Engineer: What surface does this nanobody cover on its target, a STAS/SEC14 domain-containing protein from Adhaeribacter?

Analyst: Mostly one helical face, along with a neighboring strand and nearby helix residues. All structures here, and all verdicts on whether a mutation helps or harms binding, are computed rather than measured.

Engineer: These are the sequences, each numbered sequentially, without antibody numbering.

Target: MSYKLNLTLVYSSEFIKIEADREQDYLLATWLQQPTSATFREQLQWVTDYALANHINKALFDIRERAYLEVVDQNWLMREIMPLFKENNLRFAYLISKTTLAAMDIFRIQAAVEANMPGKNQMELNTFLNKDEAINWLMQTR

Starting nanobody: QVQLQESGGGLVQAGGSLRLSCAASGSNVGVSRMGWYRQAPGKQREFVAISGYTWTKYAGSVKGRFTISRDNAKNTVYLQMNSLEPEDTAVYYCNVRNFNDQYWGQGTQVTVSA

Computed backbone of the complex, before any changes:
Amino acid sequence: MSYKLNLTLVYSSEFIKIEADREQDYLLATWLQQPTSATFREQLQWVTDYALANHINKALFDIRERAYLEVVDQNWLMREIMPLFKENNLRFAYLISKTTLAAMDIFRIQAAVEANMPGKNQMELNTFLNKDEAINWLMQTR
Amino acid sequence: QVQLQESGGGLVQAGGSLRLSCAASGSNVGVSRMGWYRQAPGKQREFVAISGYTWTKYAGSVKGRFTISRDNAKNTVYLQMNSLEPEDTAVYYCNVRNFNDQYWGQGTQVTVSA
């Protein structure tokens, strides 16, 4: 059974497209090409500000066109961004291609999320090759 | 559309303090960044301070004297202005942003007498 979303365009640039379904507290971030580190951090900070301000608790990151993150950017993400969502019970998914090196940075991020599972705030992360499967998982109860 | 209600301006002697506030309403979409700009007579509007959801930045001329904060549940931003100097005299404008969308308040006058 496919979940139907009513997406509204929030933002678009040559690097990223942001869409949301505010009734479902859902965000879709689609990377359109490989960013520089500066662009990655700037754009992700905007997504973070938006998600926190609008109480987004389900997110799909389509990274099929973002081939990799530098190690320093992976460290920044885990140190500065991910902790901001501990109290939101954020569930998020990566949509990847089979050939992307992004799978290595996703593994590090998934391990960091799993290490923070004890306690009352639960951030969940999964990785998918199929968009409909990602959406179905994101929309599951609990 | 977003509506902005500013308050807290006025006349104060040098060395004094004021607290500005700006409440955003009229949309069920939360605002991503909130901040303050000011414009003195005959000068261009200049940046004062901005708050993202969990971070802040300040203009160099106010750093250490002004503090920006926000109440995210009320979509309200505050500017605590301490150690005011005559050079801080200006109309202060609230600015709220959601990516490319931005909105401006009507401005509130702050006057610092010697």

Every mutation is in the nanobody, and each mutant is compared with the parent sequence, the best design so far. What does S32I do in CDR1?

Analyst: It ranks far worse. S32 rests against the target's W46 and D49, whereas the mutant has no reliable pose. A branched isoleucine may be too bulky there.

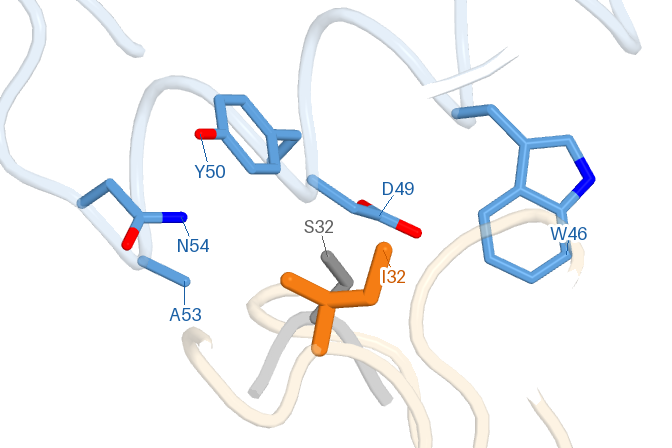
S32I near target W46, D49 and Y50, with the old side chain gray, the new one orange and target residues blue. Throughout, dashed lines are the polar contacts of just the one model drawn; the text follows the consensus of the predictions, so the two can differ.

Engineer: What about G30H/Y53N/T54D, across CDR1 and CDR2?

Analyst: The calculation strongly disfavors it. In the parent, G30 makes a backbone hydrogen bond to target N54, Y53 makes one to D49 and lies against L52 and A53, and T54 touches L84. No dependable pose emerges, and the three effects cannot be separated.

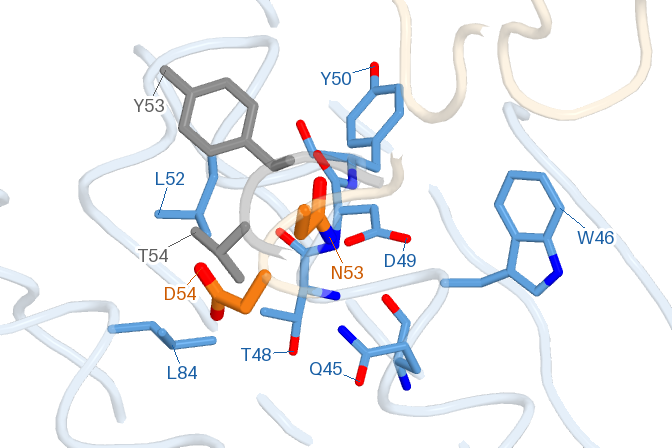
Y53N and T54D overlaid on the parent's pose, near target D49, L52 and L84.

Engineer: And Y53R alone?

Analyst: Predicted affinity is much lower, and the placement becomes uncertain. Arginine's charged tip probably suits the target's nonpolar L52 and A53 poorly, even with acidic D49 nearby.

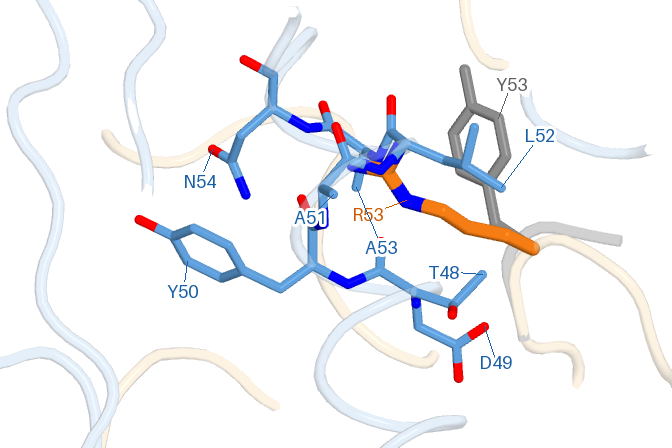
Y53R on the parent's pose, beside target D49, L52 and A53.

Engineer: How does N98W fare in CDR3?

Analyst: It is inferior by the score. N98 only grazes target W46 and Y50, while tryptophan settles against W46. The nanobody's R33 and R97 gain salt bridges to E42, and Y53 packs against D49. However, G30 loses its bond to N54, and S32 leaves W46 and D49. The large ring seems to shift the binder at CDR1's expense.

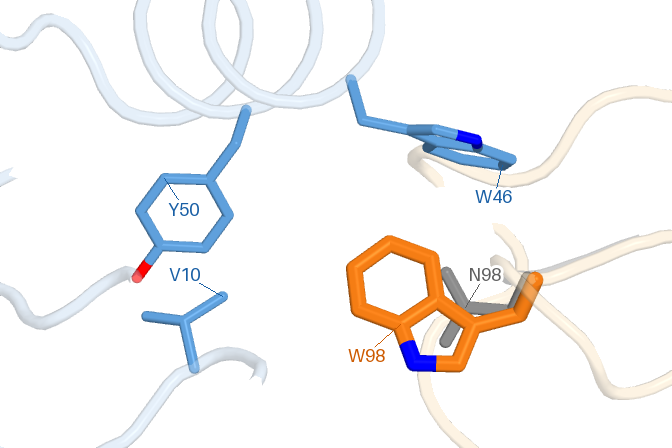
N98W near target V10, W46 and Y50, with the old binder overlaid on the new pose.

Engineer: What happens with G30A/G52Y/Y53K?

Analyst: It is computed to be highly unfavorable, with no trustworthy pose. G52, which just brushes target D49, gains a large ring while both G30 and Y53 are replaced. Crowding or the new charge could be responsible.

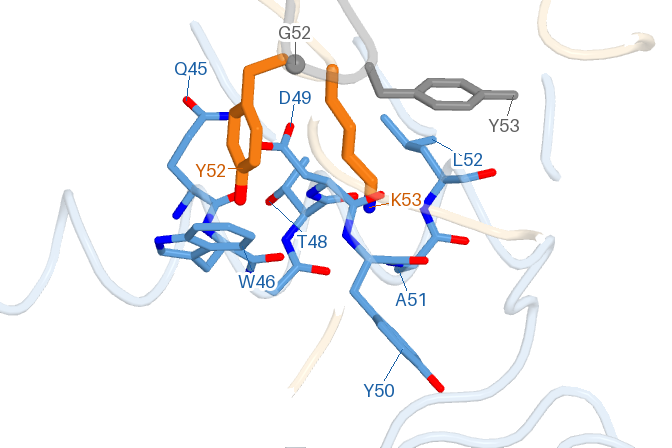
G52Y and Y53K on the parent's pose, near target D49 and L52.

Engineer: What does G30D give?

Analyst: A far worse rank, and no clear docking position. Glycine's bond to target N54 uses the backbone, so aspartate may take up needed space or disturb the loop's shape.

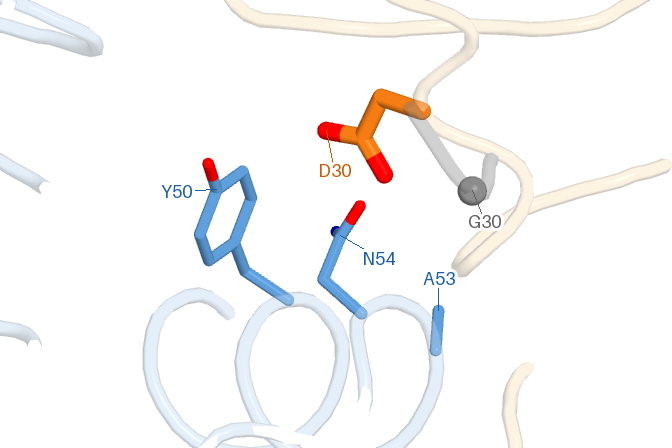
G30D on the parent's pose, near target Y50, A53 and N54.

Engineer: And N100I, in CDR3?

Analyst: It is strongly disfavored by the calculation. N100 leans on target Y11, and the mutant cannot be placed with confidence. Isoleucine might seem a reasonable partner for a ring, so that contact doesn't explain the result.

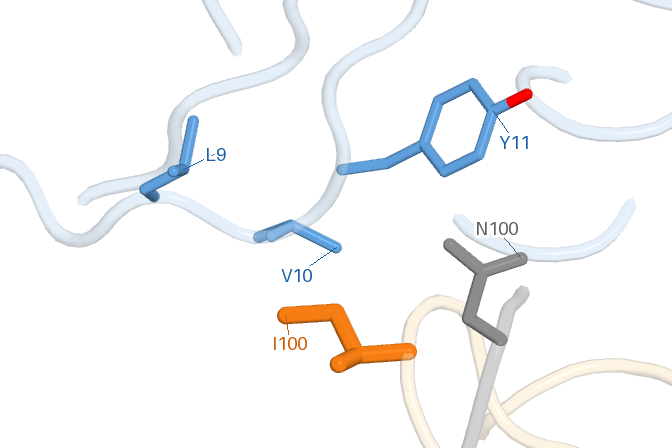
N100I on the parent's pose, beside target L9, V10 and Y11.

Engineer: How does S32A compare?

Analyst: It is superior by the score and becomes the parent sequence. Alanine keeps serine's contacts with target W46 and D49 and adds Y50. A small nonpolar methyl probably fits against these rings better than a hydroxyl does.

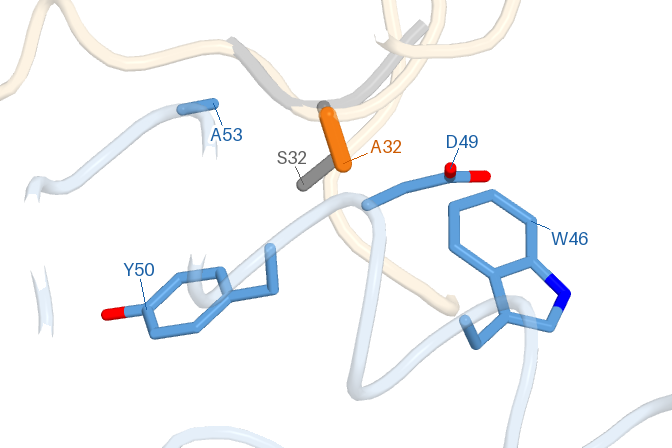
S32A among target W46, D49, Y50 and A53.

Engineer: What does G30L do on that background?

Analyst: Predicted affinity falls sharply. Glycine's hydrogen-bonded position by target N54 gives way to an uncertain pose. Since leucine is uncharged, size or backbone geometry looks a likelier problem than charge.

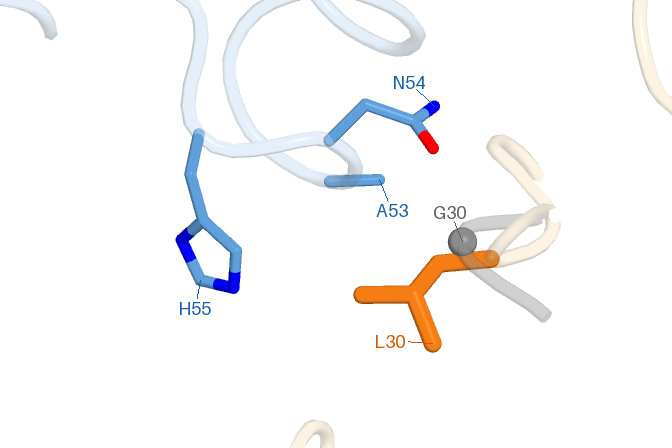
G30L near target A53, N54 and H55.

Engineer: And its CDR1 neighbor, R33T?

Analyst: That ranks far worse, with no convincing pose. R33 lies against target W46 and forms a salt bridge with D49. Threonine is short and neutral, so it presumably does neither job.

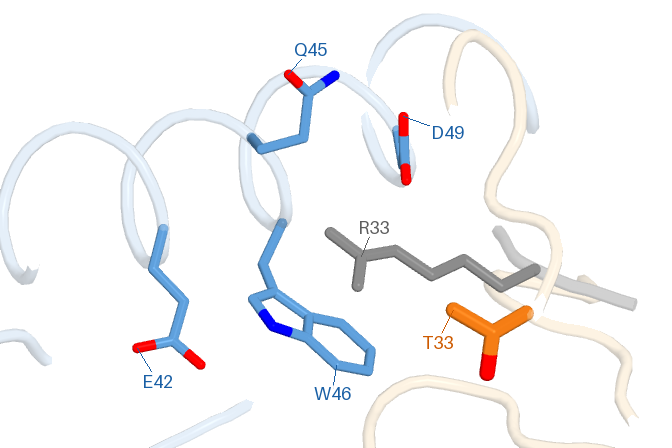
R33T near target E42, Q45, W46 and D49.

Engineer: What about T54G/N98S/F99H?

Analyst: It is computed to be unfavorable, and the binder docks differently. Position 54 leaves target L84 and merely skims A53, while position 98 loses Y50. F99 nestles among the target's V10, Y11, I18, W46, V47 and Y50, but histidine instead touches R41, E42 and Q45, with a backbone hydrogen bond to R41. Leaving that hydrophobic pocket is a plausible cost, though no mutation is isolated.

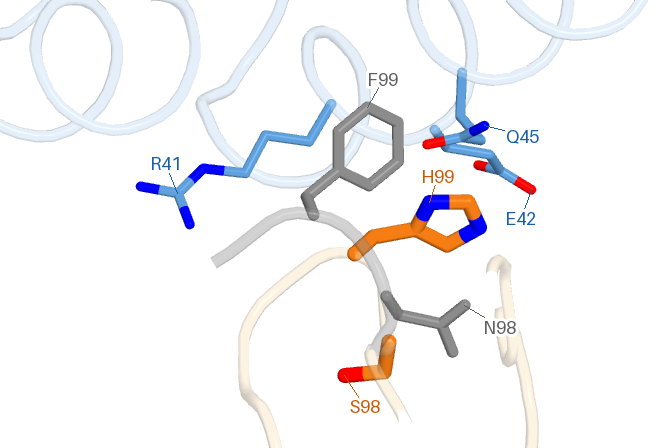
F99H and N98S with target R41, E42 and Q45, the old binder overlaid on the new pose.

Engineer: How about Y53W/T54V/R97Q?

Analyst: Predicted affinity is lower. Tryptophan keeps tyrosine's backbone bond to target D49 and its packing on L52 and A53. Valine still meets L84, and glutamine, like arginine, meets W46. The unchanged contacts leave the decline unexplained.

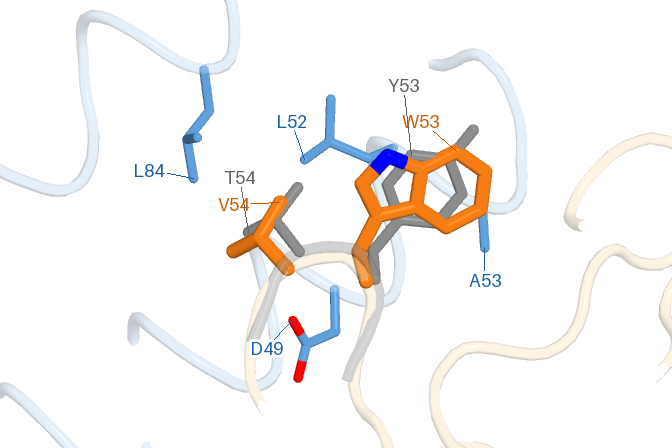
Y53W and T54V beside target D49, L52, A53 and L84.

Engineer: What comes of A32T?

Analyst: It is greatly inferior by the score, and the pose is unreliable. Alanine tucks against target W46, D49 and Y50. Threonine branches close to the backbone, as isoleucine does, which suggests there is room only for a very small side chain.

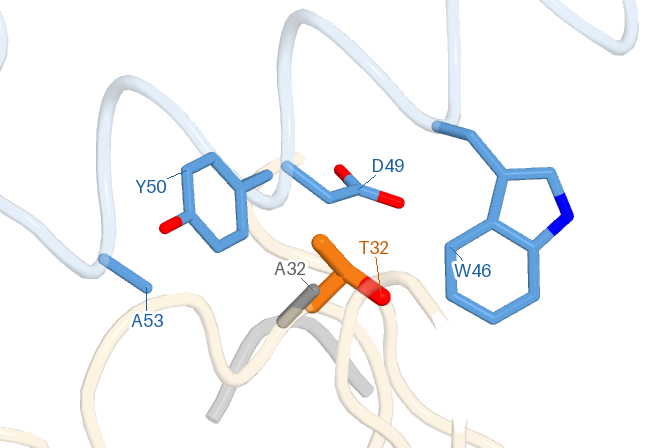
A32T on the parent's pose, near target W46, D49 and Y50.

Engineer: And G30R/A32P/Y53Q?

Analyst: The calculation heavily disfavors it and finds no credible pose. It alters the residues facing target N54, W46 and L52 together. Arginine adds bulk, proline restricts the backbone and glutamine adds polarity, and any of these could matter.

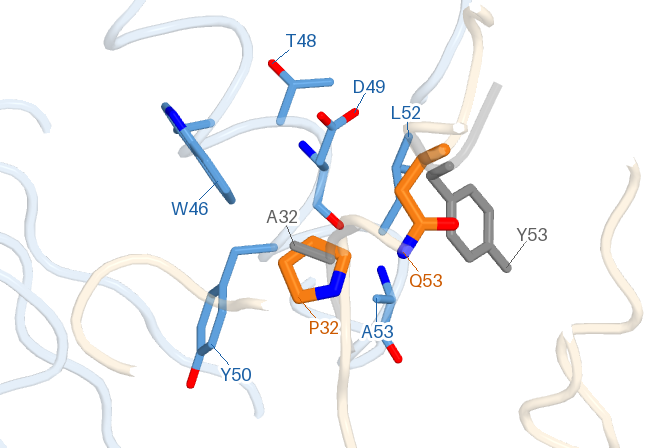
A32P and Y53Q on the parent's pose, near target W46, D49 and L52.

Engineer: What does G30L/G52L/R97K do?

Analyst: It ranks much worse, without a settled pose. Leucines replace the glycines by target N54 and D49, and lysine replaces the arginine on W46. G30L alone already has this effect, so little can be inferred about the other two.

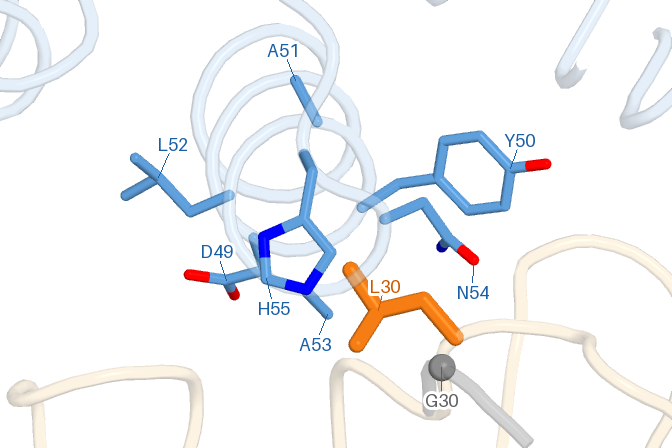
G30L on the parent's pose, near target A53 and N54.

Engineer: How does V29Y/Y53M/R97Q, spanning all three CDRs, turn out?

Analyst: Predicted affinity is higher, and this becomes the parent sequence. V29 has no lasting target contact, but tyrosine reaches R22, where a ring can lie along the arginine. Flexible, nonpolar M53 packs against target D49, L52 and A53, though the backbone bond to D49 disappears. Q97 stays on W46, while A32 loses Y50. The added reach and methionine's fit may both help, but the credit belongs to the set.

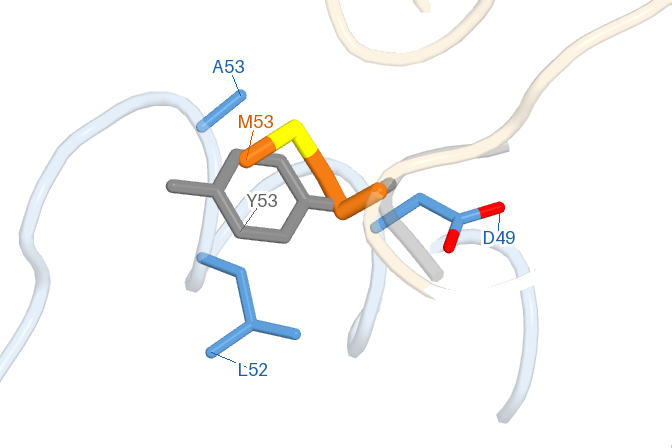
Y53M beside target D49, L52 and A53.

Engineer: And G30L in this parent?

Analyst: It is computed to be strongly unfavorable. Here a pose is available: leucine touches target A53, the backbone bond to N54 is gone, and the nanobody's A32 loses W46. This suggests that a side chain at position 30 pushes CDR1 out of place.

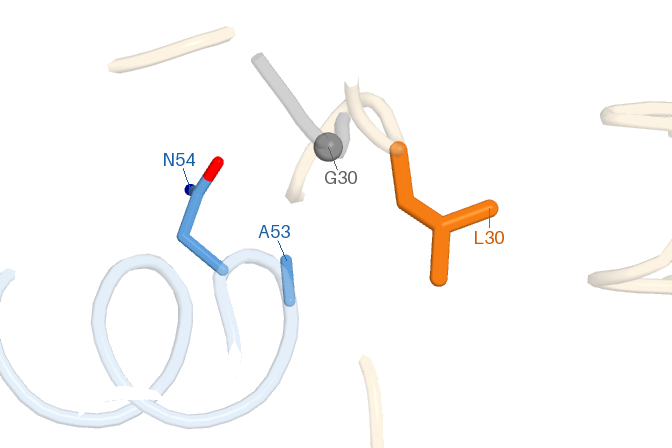
G30L next to target A53 and N54.

Engineer: Which design is best overall?

Analyst: The one carrying V29Y/S32A/Y53M/R97Q. It ranks far better than the start, and its predicted interface is moderately confident.

Final nanobody: QVQLQESGGGLVQAGGSLRLSCAASGSNYGVARMGWYRQAPGKQREFVAISGMTWTKYAGSVKGRFTISRDNAKNTVYLQMNSLEPEDTAVYYCNVQNFNDQYWGQGTQVTVSA

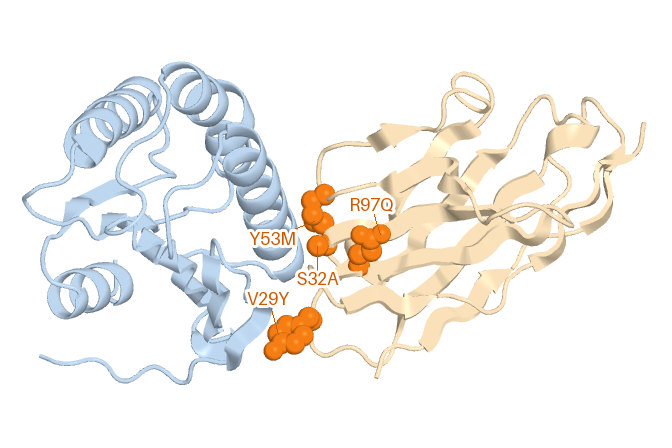
The final complex, with the target pale blue, the binder pale orange and side chains that differ from the start as orange spheres.

Engineer: So what does this target want from a binder?

Analyst: The predictions favor a close fit around the target's W46 and D49. In CDR1, that means glycine at 30 for the backbone bond to N54, a small alanine at 32, and arginine at 33 to cover W46 and pair with D49. In CDR2, methionine or tyrosine at 53 suits L52 and A53, while T54 meets L84 and W55 hydrogen-bonds to D49. In CDR3, F99 fills the hydrophobic pocket, flanked by N98 on Y50 and N100 on Y11. Tyrosine at 29 and glutamine at 97 are favored only as part of a combination.

The calculations argue against bulk at 30, branching at 32, trading R33 for a short neutral residue, arginine at 53, tryptophan at 98 and isoleucine at 100. New contacts appear to be worth little when they pull CDR1 off the helix.